# A nanobody against a Blastopirellula protein

Our starting design is a 120-residue nanobody, modelled with all three CDR loops against strands and neighbouring loops of its target, a carboxypeptidase regulatory-like domain-containing protein from Blastopirellula.

Target sequence: MIYYRFCCIAVLFLTLGCDPAASPNSATVSGVVTLNGASLNSGRIYFNVDNGSAVRSAEIQVDGSYQVVDVPAGVAGVAIMVPPAPSMPSNDPTAPAVAISNVTPVSIPKKYEKVETSKLTYEIVPGEQTRDIHLQ

Starting nanobody: QVQLQESGGGLVQPGGSLRLSCAASGLIFFIYEMSWYRQAPGKERELVATTGPFGGGTQYADSVKGRFTISRDNAKNTVSLQMNSLKPEDTAVYYCNLEGYLDGREKNYWGQGTQVTVSS

Co-folded model of the target and the binder:
Amino acid sequence: MIYYRFCCIAVLFLTLGCDPAASPNSATVSGVVTLNGASLNSGRIYFNVDNGSAVRSAEIQVDGSYQVVDVPAGVAGVAIMVPPAPSMPSNDPTAPAVAISNVTPVSIPKKYEKVETSKLTYEIVPGEQTRDIHLQ
Amino acid sequence: QVQLQESGGGLVQPGGSLRLSCAASGLIFFIYEMSWYRQAPGKERELVATTGPFGGGTQYADSVKGRFTISRDNAKNTVSLQMNSLKPEDTAVYYCNLEGYLDGREKNYWGQGTQVTVSS
Repeated sequence: MIYYRFCCIAVLFLTLGCDPAASPNSATVSGVVTLNGASLNSGRIYFNVDNGSAVRSAEIQVDGSYQVVDVPAGVAGVAIMVPPAPSMPSNDPTAPAVAISNVTPVSIPKKYEKVETSKLTYEIVPGEQTRDIHLQ
Repeated sequence: QVQLQESGGGLVQPGGSLRLSCAASGLIFFIYEMSWYRQAPGKERELVATTGPFGGGTQYADSVKGRFTISRDNAKNTVSLQMNSLKPEDTAVYYCNLEGYLDGREKNYWGQGTQVTVSS
């Protein structure tokens, strides 16, 4: 297999700012995660890849968008974790005020938290691709 | 094209053992839940054993716990059911089932079944 389609410029220029050459079997996956049509606003998306031997993950942004880099091509199982909102400020007058996030996390069904139960499985091809994830 | 081929059924005496095998082609095995079902004459089909996708755990019907063992070999695309201490009540047609999801589509595959008969 010849890699110079993906790597030739990096070798020729020897620069600190050169992007790493993508593996011919790797992908960048982007998209938006929704629940019942509404975008999530926090959490983390996990891609279980390489027949379960590797995990790639990314933060879910406040607009529901995500981008996962260096995903091996092949079939991936997906799980999503949304941590609970930070604790409410204490009524204890000696406790310091806790900054409250300006977003309320969108709660998702527990089945999406594990690849074994999520039913979110996708074929990932090399290169850039968009994969919107619609939870219900 | 996905195809399931079951084997290993037959006639056996009470207390005996059989090993059923189901070979699959045309898919990546790791992502599927794999199950054995059985159907005795005049009865509804029942789940016997299941093994989860992505290295998930196993579950067994109460009537077979301790006697039957499900196993999968993802490299060979096979699922097996080791059946020990067989009883006449285990007489049925046994079906291999693979269930999963890919690109938003449910995938559900059944074998044609293999007869197991336990009789003296």

Numbering runs sequentially along each chain, without an antibody scheme. In CDR1, I28, F30 and I31 cover the target's N51, G52, V75 and T121. In CDR2, P53 and F54 meet the target's G77, V115 and E116. In CDR3, Y101, L102 and D103 follow the target from K119 to E123 and reach its R131.

All structures and binding changes here come from a computational model, not from measurement. Mutations are always in the nanobody, and each mutant is compared with the parent, the best design so far.

## Around the target's N51

F30 rests against the target's N51 and G52, while G55 has no lasting contact. Do F30→Y and G55→N improve binding?

Prediction: yes, binding goes up, and this becomes the parent. Y30 lies against the target's D50 and N51 and hydrogen-bonds to the V75 backbone, while N55 grazes N51. The added hydroxyl plausibly helps, though the paired mutations share the credit.

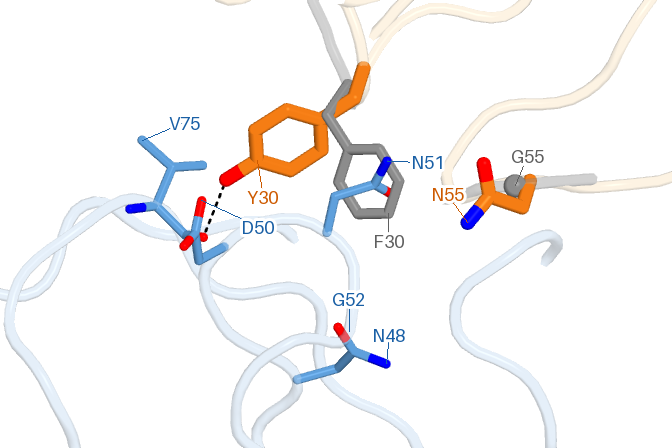
F30→Y and G55→N near the target's D50, N51 and V75, with old side chains gray, new ones orange and target residues blue. These views use one predicted model apiece and draw its polar contacts as dashes; only those that persist from model to model count as bonds in the text.

N55 brushes the target's N51, and L102 sits against its T121 and Y122. Will N55→G with L102→R bind worse?

Prediction: yes, far worse. The model cannot place this mutant reliably. A charged arginine may fit poorly where leucine gave nonpolar contact.

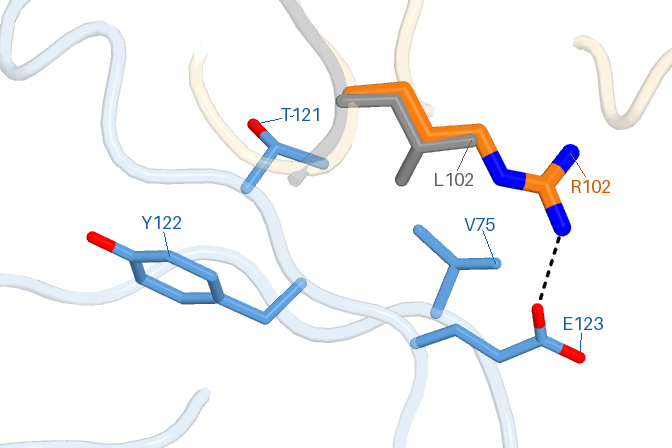
L102→R beside the target's T121, Y122 and E123.

P53 leans on the target's E116. Is P53→S, combined with N55→G beside the target's N51, better or worse?

Prediction: worse than the parent. S53 only skims E116, and G55 loses touch with the target. Both mutations may loosen CDR2.

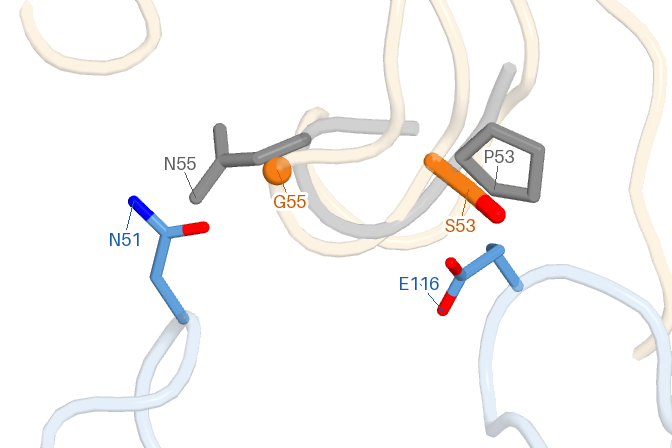
P53→S and N55→G near the target's N51 and E116.

## Along the target's T121 strand

L102 covers the target's T121 and Y122, and G104 just reaches T121. Do L102→T and G104→L strengthen binding?

Prediction: no, it is much weaker, with no dependable binding geometry. Threonine offers less nonpolar surface, and replacing glycine may restrict the loop; either could be responsible.

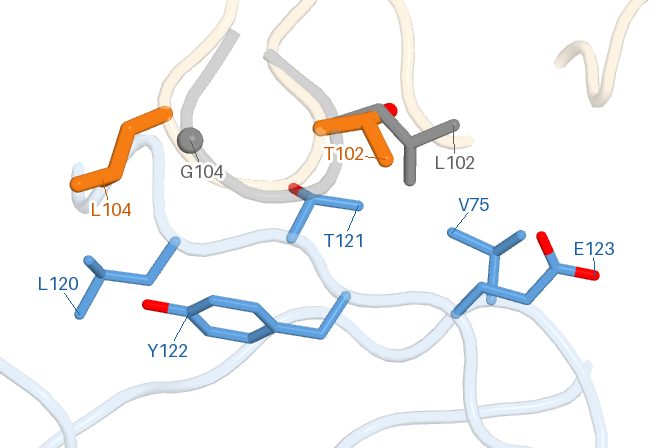
L102→T and G104→L near the target's T121, Y122 and E123.

D103 hydrogen-bonds to the backbone of the target's T121 and E123 and forms a salt bridge with R131, but sits near E123's negative charge. Does D103→E weaken binding?

Prediction: no, it binds better and becomes the parent. E103 keeps those bonds, adds contact with the target's Y122 and no longer crowds E123's charge. The extra methylene probably lets the acid serve R131 with less repulsion.

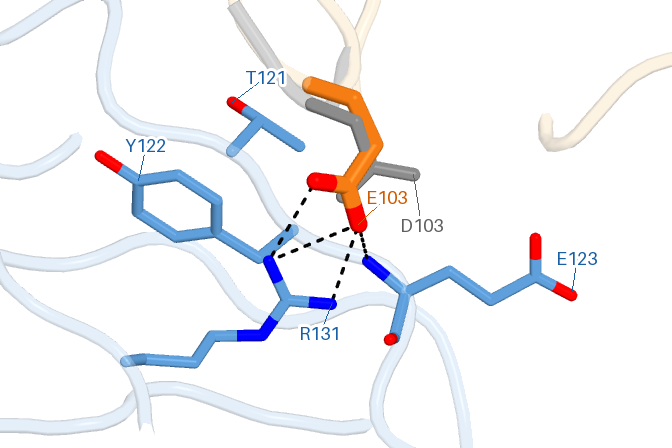
D103→E among the target's T121, Y122, E123 and R131.

Y30 now hydrogen-bonds to the backbone of the target's D50 and V75. Y101 touches the target's K119 and makes a backbone hydrogen bond to T121. Which way do Y30→W and Y101→N move binding?

Prediction: far below the parent. W30 still touches D50 and N51 but loses its hydrogen bonds, while N101 keeps the same partners. Those lost bonds are the visible suspect, though the smaller residue at 101 may matter too.

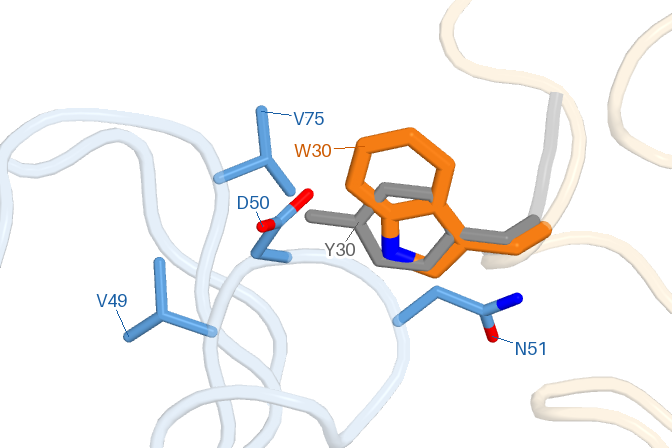
Y30→W beside the target's D50, N51 and V75.

I31 contacts the target's V75 and T121, and E103 pairs with its R131. Do I31→V and E103→R help?

Prediction: no, binding falls sharply, and no reliable complex emerges. Arginine would bring positive charge toward R131, a likely penalty, though the shorter valine may contribute.

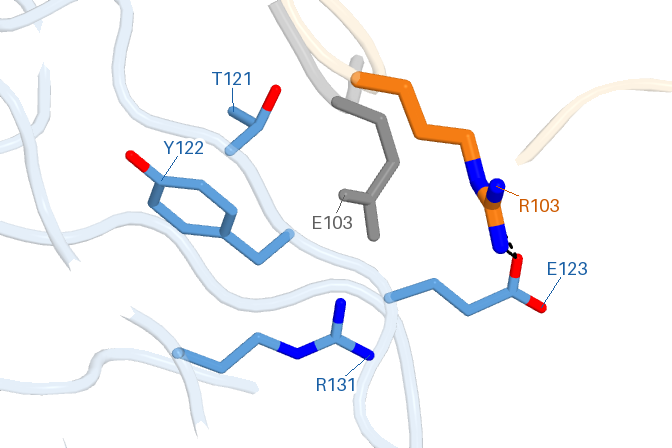
E103→R near the target's T121, E123 and R131.

N55 lightly meets the target's N51, while E103 engages T121, Y122, E123 and R131. Will N55→S with E103→G bind worse?

Prediction: yes, much worse. S55 brushes N51 and E116, and G103 retains only the backbone pairing with T121. That pairing apparently cannot stand in for the acidic side chain.

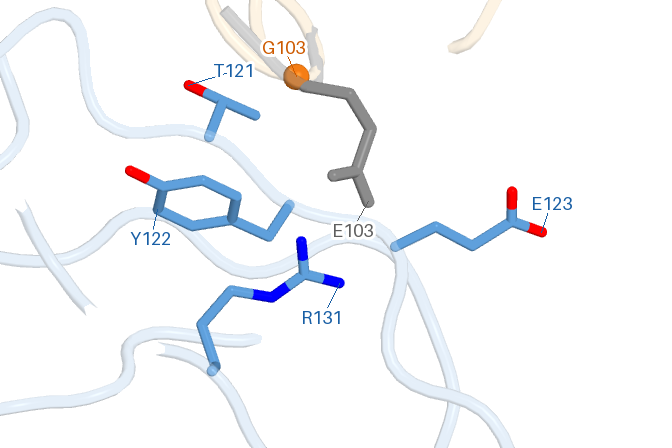
E103→G beside the target's T121, Y122, E123 and R131.

## The aromatic contacts

F54 lies against the target's G77 and V115, and Y101 against its K119. Are F54→R and Y101→L better or worse?

Prediction: far worse than the parent, without a trustworthy placement. Two rings disappear together, and arginine seems a poor partner for a glycine and valine patch.

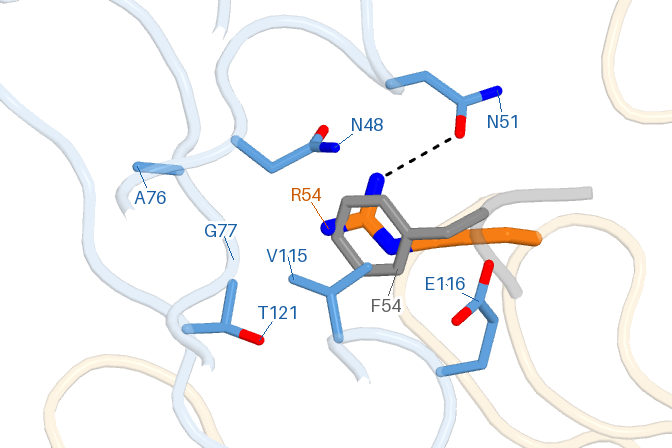
F54→R near the target's G77, V115 and E116.

Y30 bonds to the target's D50 and V75 backbone, and Y101 neighbours its K119. Do Y30→H and Y101→D raise binding?

Prediction: no, it drops. H30 keeps only its contact with the target's N51, probably lacking the reach for tyrosine's bonds. D101 keeps its contacts but forms no salt bridge with the lysine.

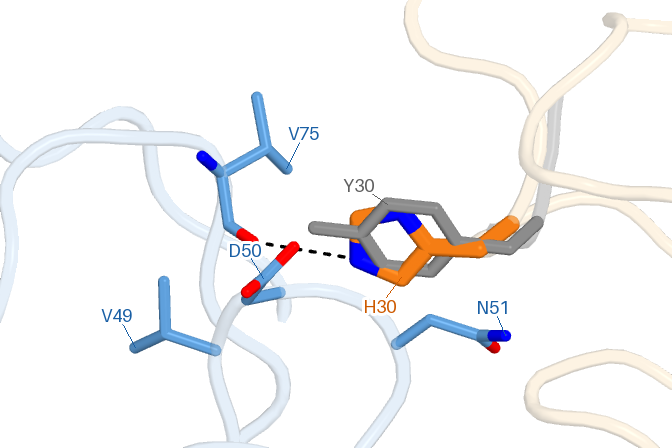
Y30→H near the target's D50, N51 and V75.

## CDR1 and the target's V75

I28 touches the target's V75, while M34 has no regular target contact. Will I28→T with M34→A bind worse?

Prediction: no, better, and both mutations carry forward. T28 still touches V75, and A34 stays off the interface. Elsewhere, F54 gains contact with the target's E116, and the nanobody's framework residue N74 meets and hydrogen-bonds to the target's N51. A small repositioning may be responsible, but the mutated residues' own contacts do not explain the gain.

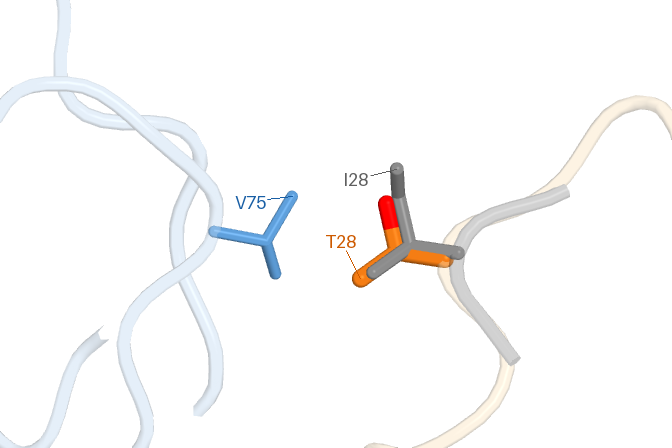
I28→T beside the target's V75.

Y30 grips the target's backbone at D50 and V75, and E103 holds its R131. How does Y30→V with E103→L compare?

Prediction: far worse than the parent. V30 touches only N51. L103 keeps the target's T121 and Y122 but loses the E123 hydrogen bond and the salt bridge. Contacts also shift at the nanobody's F54, N74 and L102. Nonpolar side chains seem unable to replace these polar links.

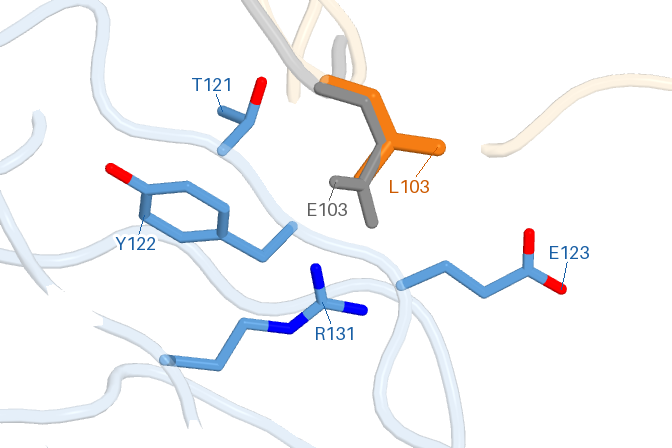
E103→L among the target's T121, Y122, E123 and R131.

Y30 spans the target's D50, N51 and V75, while L102 covers its T121 and Y122. Do Y30→S and L102→D improve binding?

Prediction: no, it is much poorer, and the model finds no convincing arrangement. Serine is short, and aspartate would put a charge on a packing surface near the target's acidic E123.

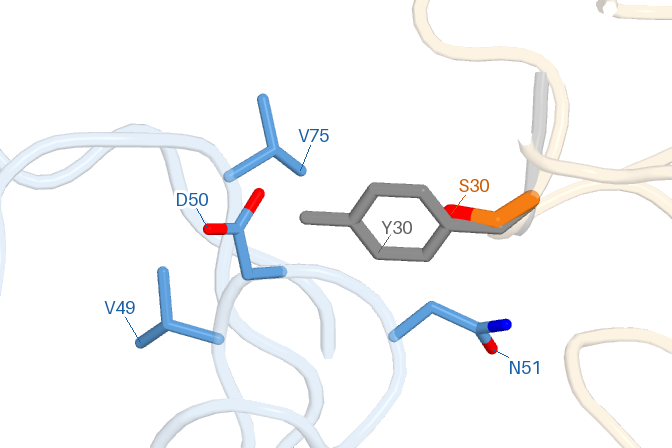
Y30→S near the target's D50, N51 and V75, with the mutant overlaid on the parent's pose.

Is Y30→S alone, at that same D50, N51 and V75 patch, going to bind worse?

Prediction: yes, worse. S30 touches N51 but loses the backbone bonds, suggesting that a hydroxyl needs enough reach. The loss is milder than in the previous mutant, which implicates L102→D there.

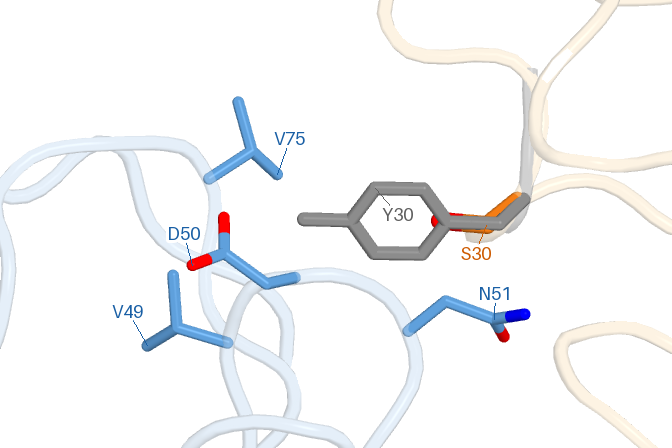
Y30→S beside the target's D50, N51 and V75.

## Across the loops, from N48 to R131

F54 now contacts the target's V115 and E116, and Y101 still meets its K119 and T121. Are F54→I and Y101→F better or worse?

Prediction: far worse than the parent. I54 keeps V115 but loses E116, while F101 keeps its partners. A flat ring may suit position 54 better, though these contacts hardly account for so large a drop.

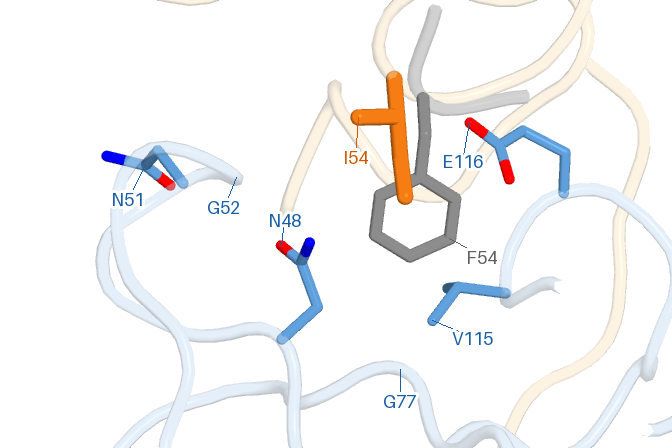
F54→I near the target's G77, V115 and E116.

Y30 bonds to the target's D50 and V75, and E103 reaches its Y122 and R131. Do Y30→S and E103→D help?

Prediction: no, binding weakens. S30 only grazes N51. D103 keeps the salt bridge but loses Y122 and again approaches E123's charge. The nanobody's N74 lets go of N51, and L102 of T121. Both changes echo the weaker forms seen earlier.

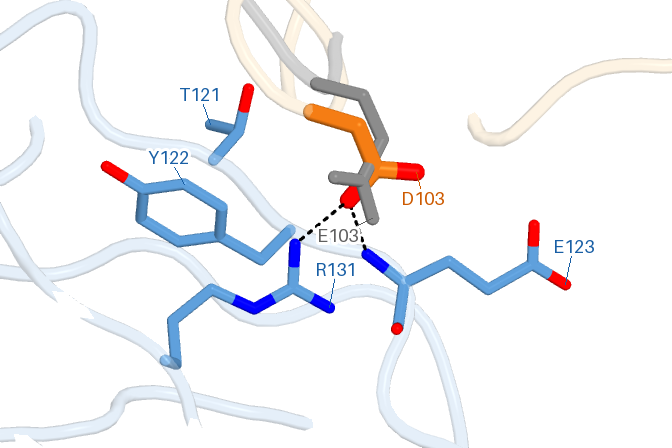
E103→D among the target's T121, Y122, E123 and R131.

Will Y30→R, replacing the ring that lies against the target's D50 and N51 and bonds to V75, bind worse?

Prediction: no, about equally, so the parent stays. R30 hydrogen-bonds to the target's V75 backbone and to N48's backbone and side chain, and touches N51, although the nanobody's N74 loses N51. A long hydrogen-bond donor can apparently do tyrosine's job.

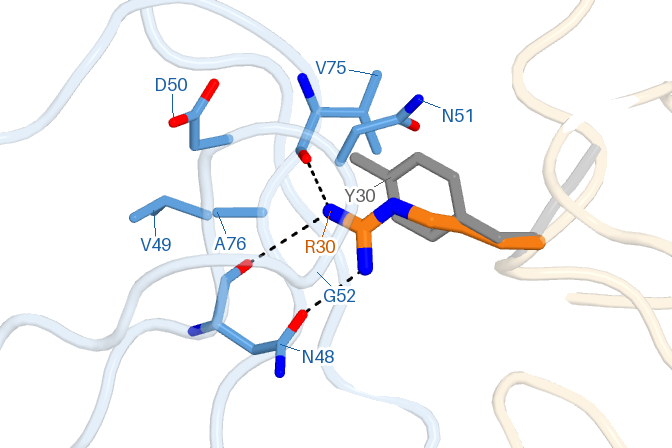
Y30→R near the target's N48, D50, N51 and V75.

G56 sits at the edge of the target's E116. Is G56→D better or worse?

Prediction: worse than the parent. D56 presses against E116, bringing like charges together, which probably explains the loss. Y30 gains a bond to the target's N51 backbone and F54 a contact with T121, while N74 loses N51.

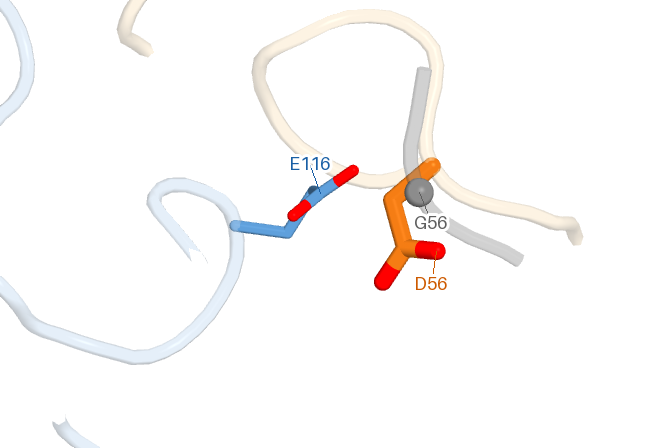
G56→D beside the target's E116.

## What this target wants

The best design carries I28→T, F30→Y, M34→A, G55→N and D103→E. It is predicted to bind far better than the start, with a confidently modelled interface.

Final nanobody: QVQLQESGGGLVQPGGSLRLSCAASGLTFYIYEASWYRQAPGKERELVATTGPFNGGTQYADSVKGRFTISRDNAKNTVSLQMNSLKPEDTAVYYCNLEGYLEGREKNYWGQGTQVTVSS

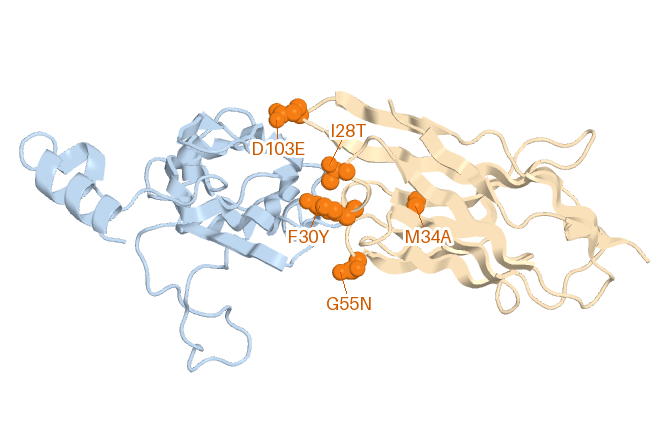
The final complex, with the target pale blue, the nanobody pale orange and side chains that differ from the start as orange spheres.

The predictions favor a long hydrogen-bond donor at nanobody position 30, tyrosine or arginine, that reaches the target's V75 backbone. At 103 they favor glutamate, which pairs with the target's R131 and lies against Y122 without crowding E123. Single mutations support both preferences.

They also favor keeping leucine at 102 against the target's T121 and Y122. Keeping I31, P53, F54 and Y101 looks sensible, though each was changed only alongside another residue. Threonine at 28, alanine at 34 and asparagine at 55 belong to improved designs, but their separate contributions are unknown.

The predictions argue against short side chains at 30, charge at 102, giving up the acid at 103, and an acid at 56 beside the target's E116.